# An antibody Fv against RecX

The starting design is an antibody Fv that sits across a largely helical face of the regulatory protein RecX from a Lachnospiraceae bacterium.

Target: MEELTRAKKRALYLLTDQDRTEKQLREKLEKTGYSGQVIEETIEYVRSFGYIDDLRYSVRYIEYYRSKKSAKRLRYDLLKKGVPADVIDSAFEEAGEWDERDQIRTLAEKKLSGKDMSDPKTYGKVANFLAGRGYRGDDIASVMREIFS

Starting design: VH: DVQLQESGPSLVKPSQTLSLTCSVTGDSITKNLTSWIRKFPGNRLEYMGYVLASGIKEYNPSLKSRISITRDTSKNQYYLDLNSVTTEDTATYYCANNPFVYWGQGTLVTVSA VL: DIVLTQSPATLSVTPGNSVSLSCRASQSILIPLHWYQQKSHESPRLLIKYSSERLSGIPSRFRGRGRGTRFRLSINSVETEDFGMYFCQQNFSLHLTFGGGTKLEIK

Co-folded model of the target and the binder:
């Protein structure tokens, strides 16, 4: 009882400090040394009262980073943070659609700033940069064709 | 839409057990915290207890010796039993879910000889 | 037990004016304080969770603030539909408690 009360207070403190996924909170409580049963009861408590919510976390993460990361990268990040795949799918549906071609254009134009566009290597270097960021090849080609037209 | 409905007797005699049912539609009671709250004459609210999705229960310490909250997941209902009632248990009883977003309409229970 | 003390017990206001309701906790709680409205013959309605987050559909004239032991609910430009009881509630400890309520009534 006293250990559970302390674990709940610790969890609330950690959640006030920053947004966390359920997996991230569990790991923090494990490092503090609470028993497995106390940890699971604490997680259920904070989830039941809405202090932690992997769907809410994922929507906020997508909305904040979609201007800088591809949808593919966002999904990978959330999987690493311990968010289940079906929750991630729901989060993308809630965040709504956006056109990644606008992001690709912005990044491409920034990367092309000051470059010699007649240099045959310039296209490939920028395209490889965008591919490394996780954007789809078709989208990259479409935007780059428009820029180099 | 989630809807909750309290049901049970409106009159209970002192020393008897008050038994109420909360029927839930629109979501499963095993997905969210379910709870009982009561409002006394004079507008004072008191939480009575809750059941987590796992079935773990927490009761108000002042009631712990005489309260039981149970559930039937196949009927999507949960139940309040309050033993050894007195006139001081006269109140409007509410059930709530998710955790206090959805409330029943409340049922007045009078404890009188 | 964490005791929540609400003041004033009754607040009389002319529609259009602004009010502030107080909730004081007997010991420090982080931000798990919630505000409810209850009108006559209705169930309680959650307005504000976690001290300051309005639920969807709650008018922006309702604002919650505070941490630690002192919390406030402000209603800017009170409307006739706002009259009723207001309760604060905490779930920082294992046994949840409500404040005694503030009645907001027409002056």
């Amino acid at each position: 009882m006293e250990e559970l009360t302390r674990a709940k207070k610790r969890a609330l403190y950690l959640l006030t400090d920053q947004d966390r996924t359920e997996k991230q909170l569990r790991e923090k409580l494990e490092k503090t040394g609470y028993s497995g049963q106390v940890i699971e009861e604490t997680i259920e408590y904070v989830r039941s009262f809405g202090y932690i919510d992997d769907l809410r976390y994922s929507v906020r993460y997508i909305e904040y980073y979609r201007s800088k990361k591809s949808a593919k990268r966002l999904r990978y990040d959330l999987l690493k943070k311990g968010v289940p795949a079906d929750v991630i799918d729901s989060a993308f549906e809630e965040a709504g659609e956006w056109d990644e071609r606008d992001q690709i254009r912005t990044l491409a134009e920034k990367k092309l700033s000051g470059k010699d566009m007649s240099d045959p290597k310039t296209y490939g270097k920028v395209a490889n940069f965008l591919a490394g960021r996780g954007y789809r090849g078709d989208d990259i080609a479409s935007v780059m064709r428009e820029i180099f037209s | 839409d989630v809807q909750l409905q309290e049901s049970g007797p409106s009159l209970v005699k002192p020393s008897q057990t008050l038994s109420l049912t909360c029927s839930v539609t629109g979501d499963s009671i095993t997905k969210n915290l379910t709870s009982w709250i009561r409002k006394f004459p004079g507008n004072r609210l008191e939480y009575m207890g809750y059941v987590l999705a796992s079935g773990i229960k927490e009761y108000n310490p002042s009631l712990k010796s005489r309260i039981s909250i149970t559930r039937d997941t196949s009927k999507n209902q949960y139940y309040l039993d309050l033993n050894s009632v007195t006139t001081e248990d006269t109140a409007t009883y509410y059930c709530a879910n998710n955790p206090f977003v959805y409330w029943g309409q409340g049922t007045l229970v009078t404890v009188s000889a | 037990d964490i005791v929540l003390t609400q003041s004033p017990a009754t607040l009389s206001v002319t529609p259009g004016n602004s009010v502030s309701l107080s909730c004081r906790a007997s010991q420090s709680i982080l931000i798990p304080l919630h505000w409810y409205q209850q009108k006559s013959h209705e169930s309680p309605r959650l307005l504000i969770k976690y001290s300051s987050e309005r639920l969807s559909g709650i008018p922006s004239r309702f604002r919650g603030r505070g941490r630690g032991t002192r919390f406030r609910l402000s209603i800017n430009s009170v409307e006739t539909e706002d009259f009723g009881m207001y309760f604060c509630q905490q779930n920082f400890s294992l046994h949840l408690t409500f404040g005694g309520g503030t009645k907001l009534e027409i002056k």

Binder residues carry a VH or VL label and are numbered sequentially along each chain; unlabelled residues belong to RecX. Phe49 lies among VH Leu33, VH Tyr50, VH Pro99, VH Phe100 and VL Leu96, while all three VL loops meet Tyr51. VH CDR2 holds Glu44, and VL CDR1 and CDR3 follow the helix from Lys8 to Thr16.

All structures and outcomes here are computed predictions, not measurements. Each step modifies the best design so far, and its substitutions are kept only where stated.

## Around Tyr51 and Phe49

VL P32Y is predicted to strengthen binding and is kept. Proline only rests against Tyr51, whereas tyrosine also reaches Leu12 and hydrogen-bonds to its backbone, probably helping by bridging these parts of RecX. Elsewhere, VL Arg67 gains a salt bridge to Asp17 and VH Glu58 loses one to Lys8.

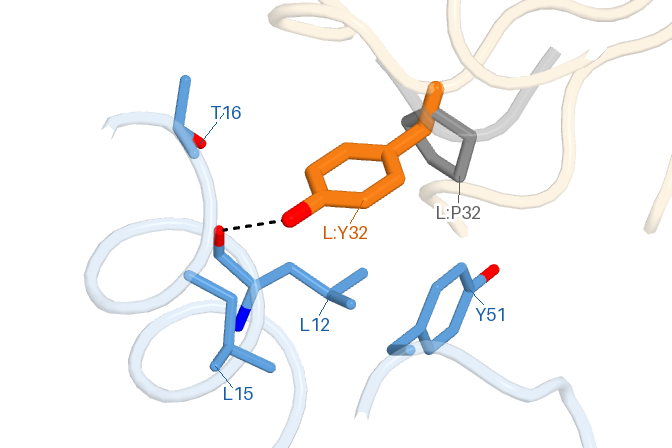
VL P32Y, with the old side chain gray, the new one orange and target residues Leu12, Thr16 and Tyr51 blue. In every panel, a dashed line is a polar contact in that particular model; a bond that most other predictions lack is treated as absent in the text.

With VH Y50L, predicted affinity decreases sharply. Leucine still meets Phe49, and the Lys8 salt bridge returns, so the contacts do not explain the loss.

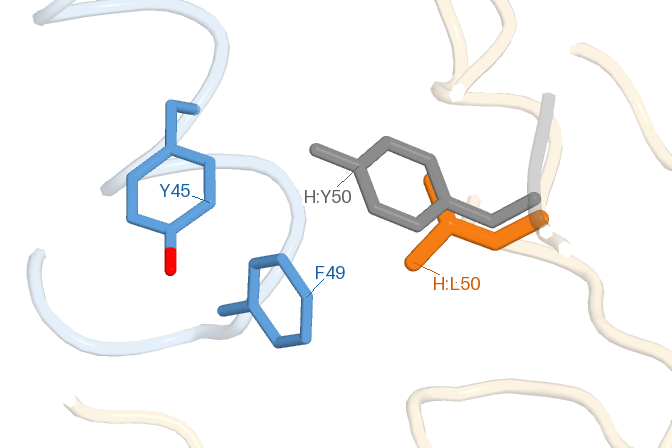
VH Y50L beside Tyr45 and Phe49.

VL I31M + Y32M + Y50L is a poorer predicted binder. The new side chains still cover Thr16, Leu12 and Tyr51, but lack hydroxyls to bond with the Leu12 and Gly50 backbones. That may contribute, as may losing the Asp17 salt bridge.

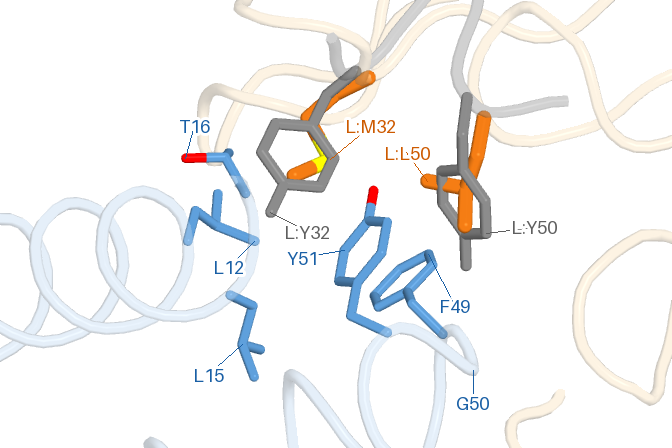
VL Y32M + Y50L near Leu12, Gly50 and Tyr51.

## The Glu44 edge and the Leu12 helix

VH L52F + S54M + F100L is predicted to weaken binding greatly. No reliable pose emerges, though methionine cannot reproduce serine's side-chain hydrogen bond to Glu44, and an aromatic neighbour of Phe49 is removed.

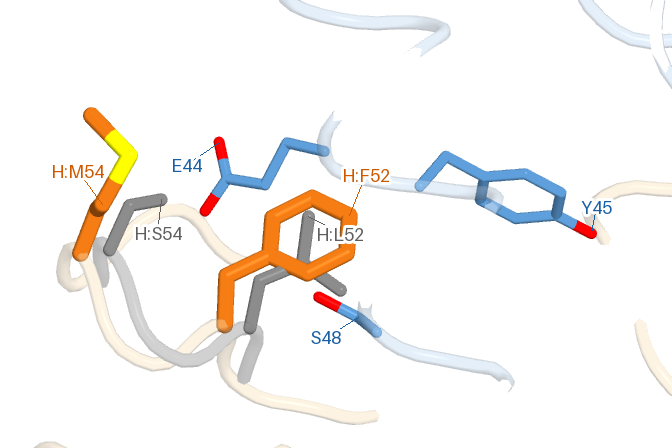
VH L52F + S54M laid onto the earlier pose, near Glu44 and Tyr45.

VH A53Y + VL L30G + VL L94Y is a much poorer predicted binder, and its placement is uncertain. Glycine removes the side chain lying against Tyr13, while the tyrosines might crowd the surfaces near Glu44 and Lys8.

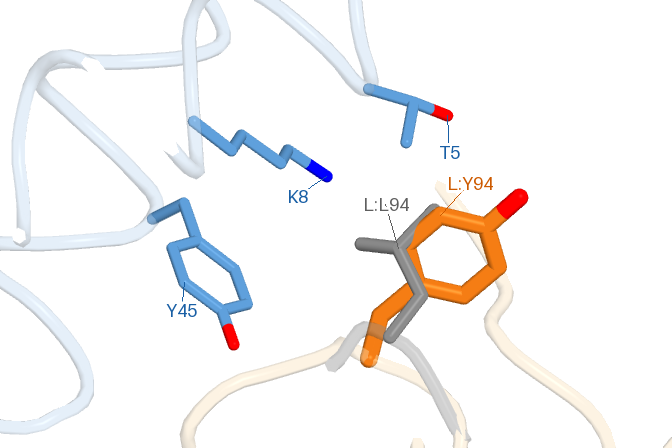
VL L94Y superposed on the earlier pose, beside Thr5, Lys8 and Tyr45.

For VH Y50L + VL I31Y + VL Y32F, predicted affinity decreases steeply. The complex is too uncertain to show what happens at Thr16 and Leu12, but VH Y50L is already damaging alone.

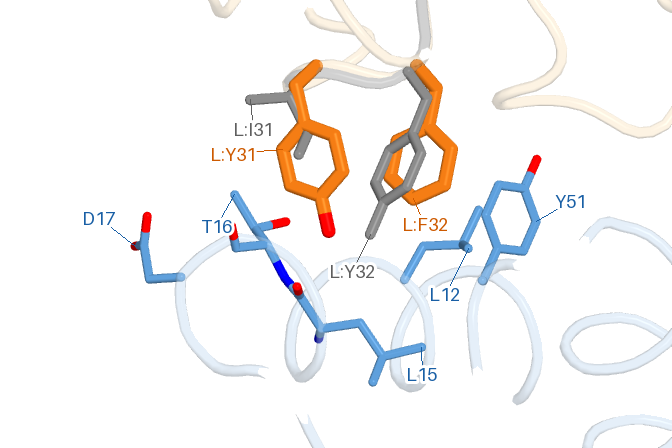
VL I31Y + Y32F on the earlier pose, with Leu12, Thr16 and Tyr51.

VH L33D + VL Y32F + VL E53D is predicted to weaken binding severely, leaving no dependable pose. Possible costs are a charge against hydrophobic Phe49, a missing hydroxyl at Leu12, and a shorter acid reaching for the salt bridge with Arg60.

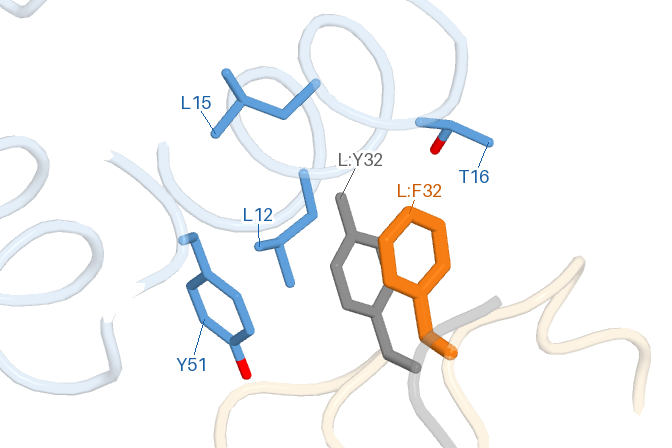
VL Y32F overlaid on the earlier pose, near Leu12 and Tyr51.

## Lys9 and the aromatic centre

VH I56S + VL Y50N + VL S93D is a better predicted binder and becomes the best design so far. VL Ser93 only grazes Tyr45, but aspartate forms a salt bridge with Lys9, and VH Glu58 again pairs with Lys8. VH Ser56 stays peripheral, while VL Asn50 gives up the Gly50 hydrogen bond and most contact with Tyr51. Matching the lysines' charge plausibly helps, although no substitution is isolated.

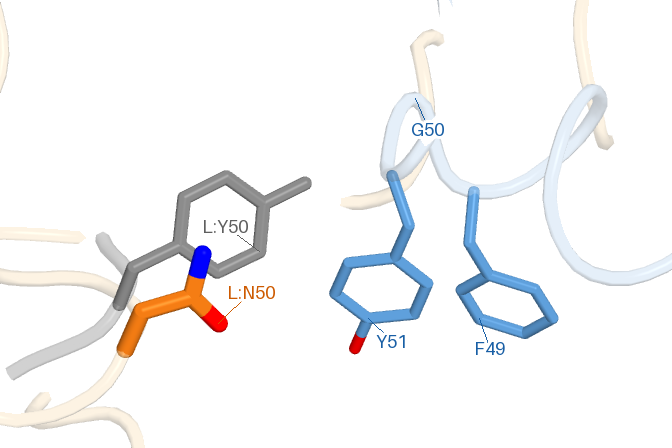
VL Y50N beside Phe49, Gly50 and Tyr51.

VH N32Y + VH L33A + VL N50Y leaves predicted affinity essentially unchanged. VH Ala33 retains Phe49 and adds a main-chain hydrogen bond with Ser48, VH Tyr32 brushes the surface, and VL Tyr50 covers Tyr51 again. Losing the Lys8 salt bridge may offset these gains.

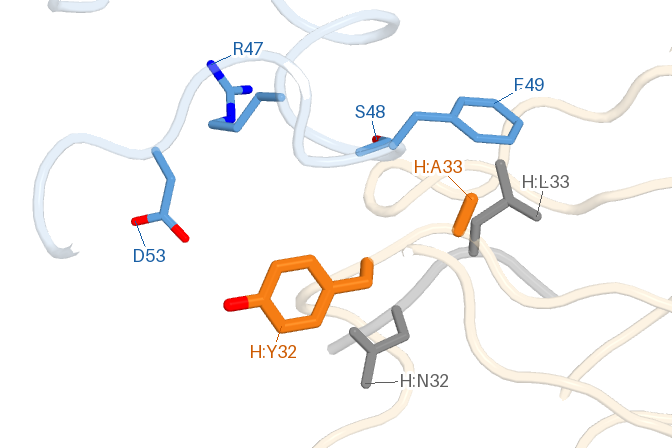
VH N32Y + L33A near Arg47, Ser48 and Phe49.

VH Y50W + VL N91F + VL F92M is predicted to weaken binding. Tryptophan and methionine keep their predecessors' partners, but VL Phe91 trades hydrogen bonds to Tyr45 and Tyr51 for packing against Tyr51. The salt bridges to Lys8 and Lys9 also disappear, which may matter more.

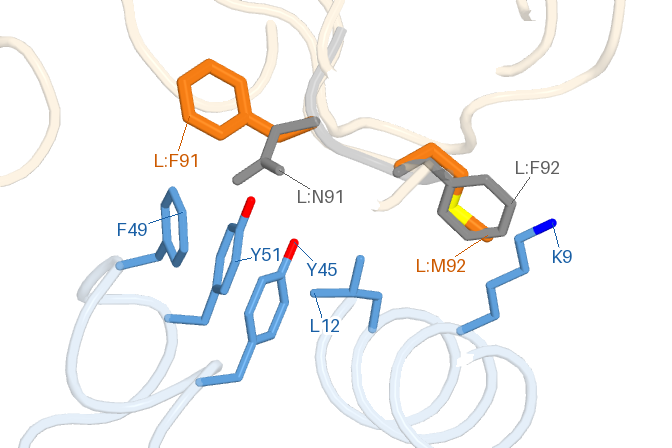
VL N91F + F92M with Lys9, Leu12, Tyr45 and Tyr51.

With VH S28F + VL N50Y + VL L55A, predicted affinity decreases. The tyrosine recovers its Gly50 hydrogen bond, and the other positions make no lasting contact before or after. The Lys8 salt bridge is lost, but the contacts leave the cause unclear.

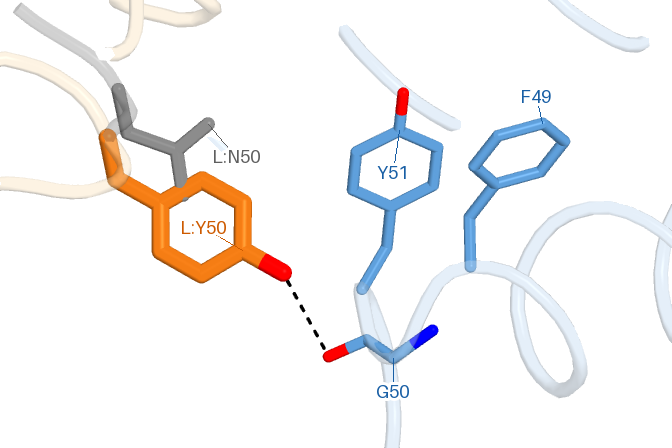
VL N50Y next to Gly50 and Tyr51.

## The flanks at Glu44 and Tyr13

VH L52K + VL L30M + VL F92Y is a far poorer predicted binder. It alters side chains lying against Glu44, Tyr13, Lys9 and Leu12, and without a trustworthy pose the cause cannot be located.

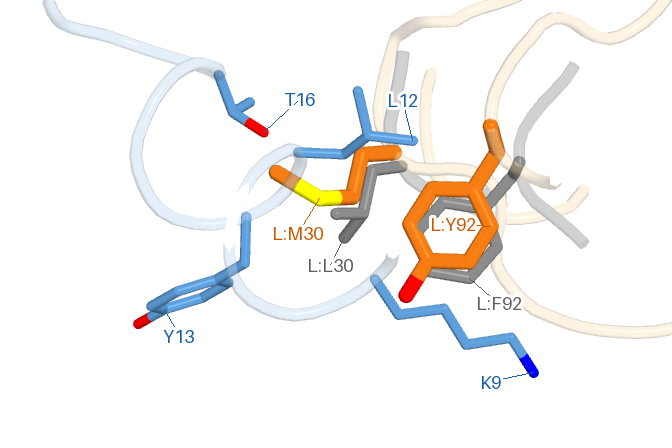
VL L30M + F92Y placed on the earlier pose, near Lys9, Leu12 and Tyr13.

VH L52Q + VH S54K + VL L94Q is predicted to weaken binding. VH Gln52 hydrogen-bonds to Lys8, Glu44 and the Glu41 backbone, and VL Gln94 to Thr5. However, the serine's bond to Glu44 goes, and Phe49 loses contact with VH Leu33 and VL Asn91. New polar contacts, which compete with water, may not repay those losses.

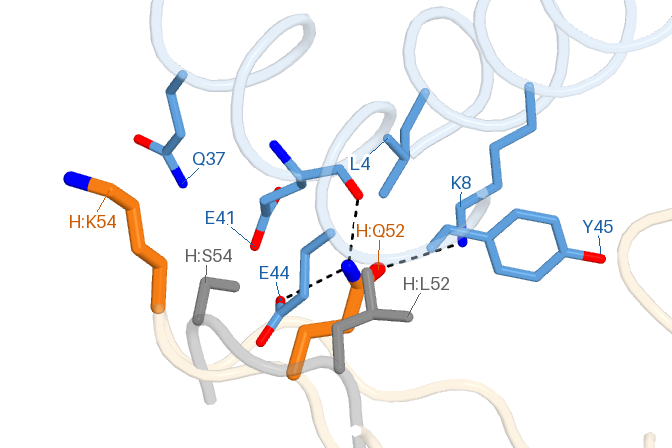
VH L52Q + S54K near Lys8, Glu41 and Glu44, with the old binder laid onto the new pose.

For VH A53P + VL Y32F + VL F92V, predicted affinity decreases. Proline gains contact with Glu44, but phenylalanine cannot hydrogen-bond to Leu12, and valine falls short of Lys9, whose salt bridge also breaks. A looser hold on that helix seems likely.

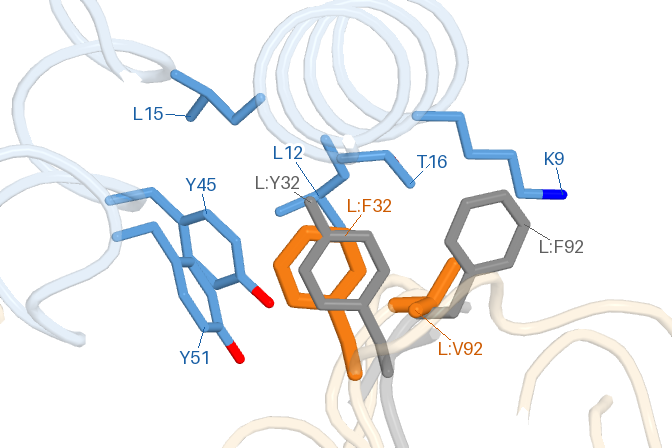
VL Y32F + F92V beside Lys9, Leu12 and Tyr51.

VH S54A + VL D93R + VL L94D is a poorer predicted binder. Arginine puts positive charge beside Lys9, probably turning attraction into repulsion, and the neighbouring aspartate finds no steady partner. Alanine hydrogen-bonds to Glu44 only through its backbone.

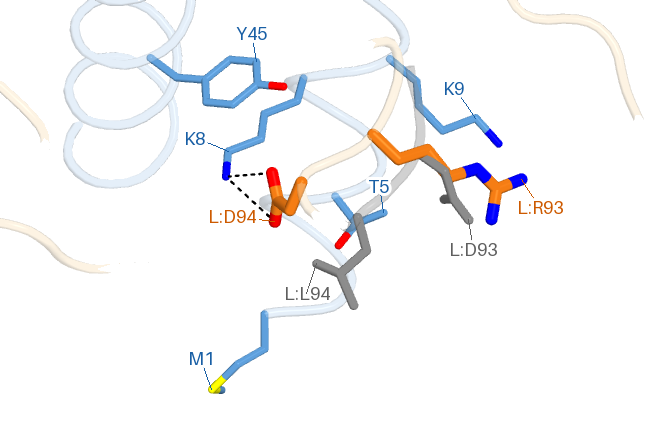
VL D93R + L94D near Thr5, Lys8 and Lys9.

VH Y50V + VH S54K + VL L30Y is predicted to weaken binding. Valine no longer reaches Tyr45 or Phe49, and lysine forfeits the Glu44 hydrogen bond. VL Tyr30 spreads from Tyr13 onto Thr16, apparently without compensating.

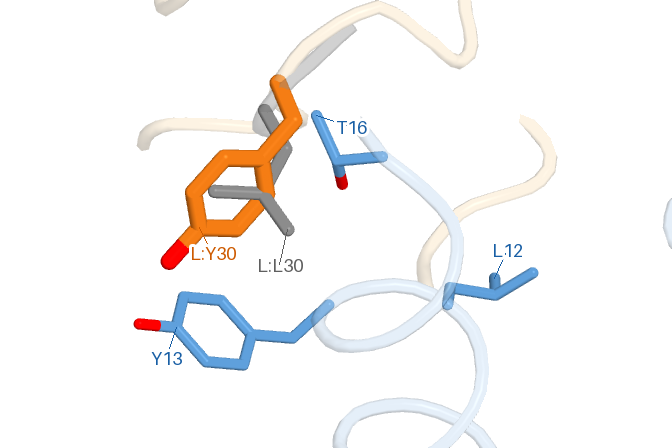
VL L30Y with Leu12, Tyr13 and Thr16.

## From Ser48 to Tyr51

With VH L33A + VH N98G + VL N91I, predicted affinity increases, and all three substitutions are kept. VH Ala33 contacts Ser48 as well as Phe49, and VH Gly98 lightly touches both, where asparagine had no steady contact. VL Ile91 gives up asparagine's side-chain hydrogen bonds, but lies against Tyr51 and bonds to it through the binder backbone. VL Tyr32 adds a bond to the Thr16 backbone, though the Lys8 salt bridge is lost. Smaller VH side chains and a nonpolar neighbour for Tyr51 may together allow a closer fit.

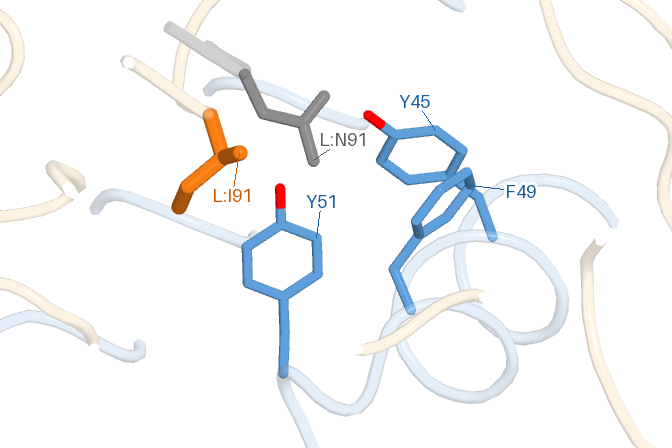
VL N91I beside Tyr45, Phe49 and Tyr51.

## The whole interface

This design is the best overall and a far better predicted binder than the start. It carries VH L33A + I56S + N98G and VL P32Y + Y50N + N91I + S93D.

Final design: VH: DVQLQESGPSLVKPSQTLSLTCSVTGDSITKNATSWIRKFPGNRLEYMGYVLASGSKEYNPSLKSRISITRDTSKNQYYLDLNSVTTEDTATYYCANGPFVYWGQGTLVTVSA VL: DIVLTQSPATLSVTPGNSVSLSCRASQSILIYLHWYQQKSHESPRLLIKNSSERLSGIPSRFRGRGRGTRFRLSINSVETEDFGMYFCQQIFDLHLTFGGGTKLEIK

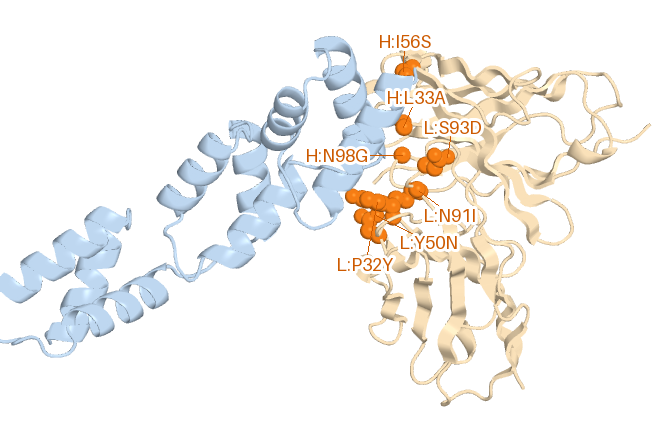
The final complex, with RecX pale blue, the binder pale orange and side chains that differ from the start as orange spheres.

At the centre, the predictions favor nonpolar cover for Phe49 from VH Tyr50, VH Pro99 and VH Phe100, with small residues accepted at VH 33 and VH 98. Tyr51 suits VL Ile91 and especially VL Tyr32, whose ring and hydroxyl also engage the Leu12 helix. That tyrosine is the only gain shown in isolation.

At the edges, they favor a small hydrogen-bond donor at VH 54 for Glu44, hydrophobic side chains at VH 52, VL 30 and VL 92, and complementary charges: VL Asp93 for Lys9, VL Glu53 for Arg60 and VL Arg67 for Asp17.

They argue most directly against leucine at VH 50. Combined substitutions also suggest avoiding charge against Phe49, positive charge beside Lys9, loss of the VL Tyr32 hydroxyl, and extra hydrogen bonds gained at the expense of packing around Phe49.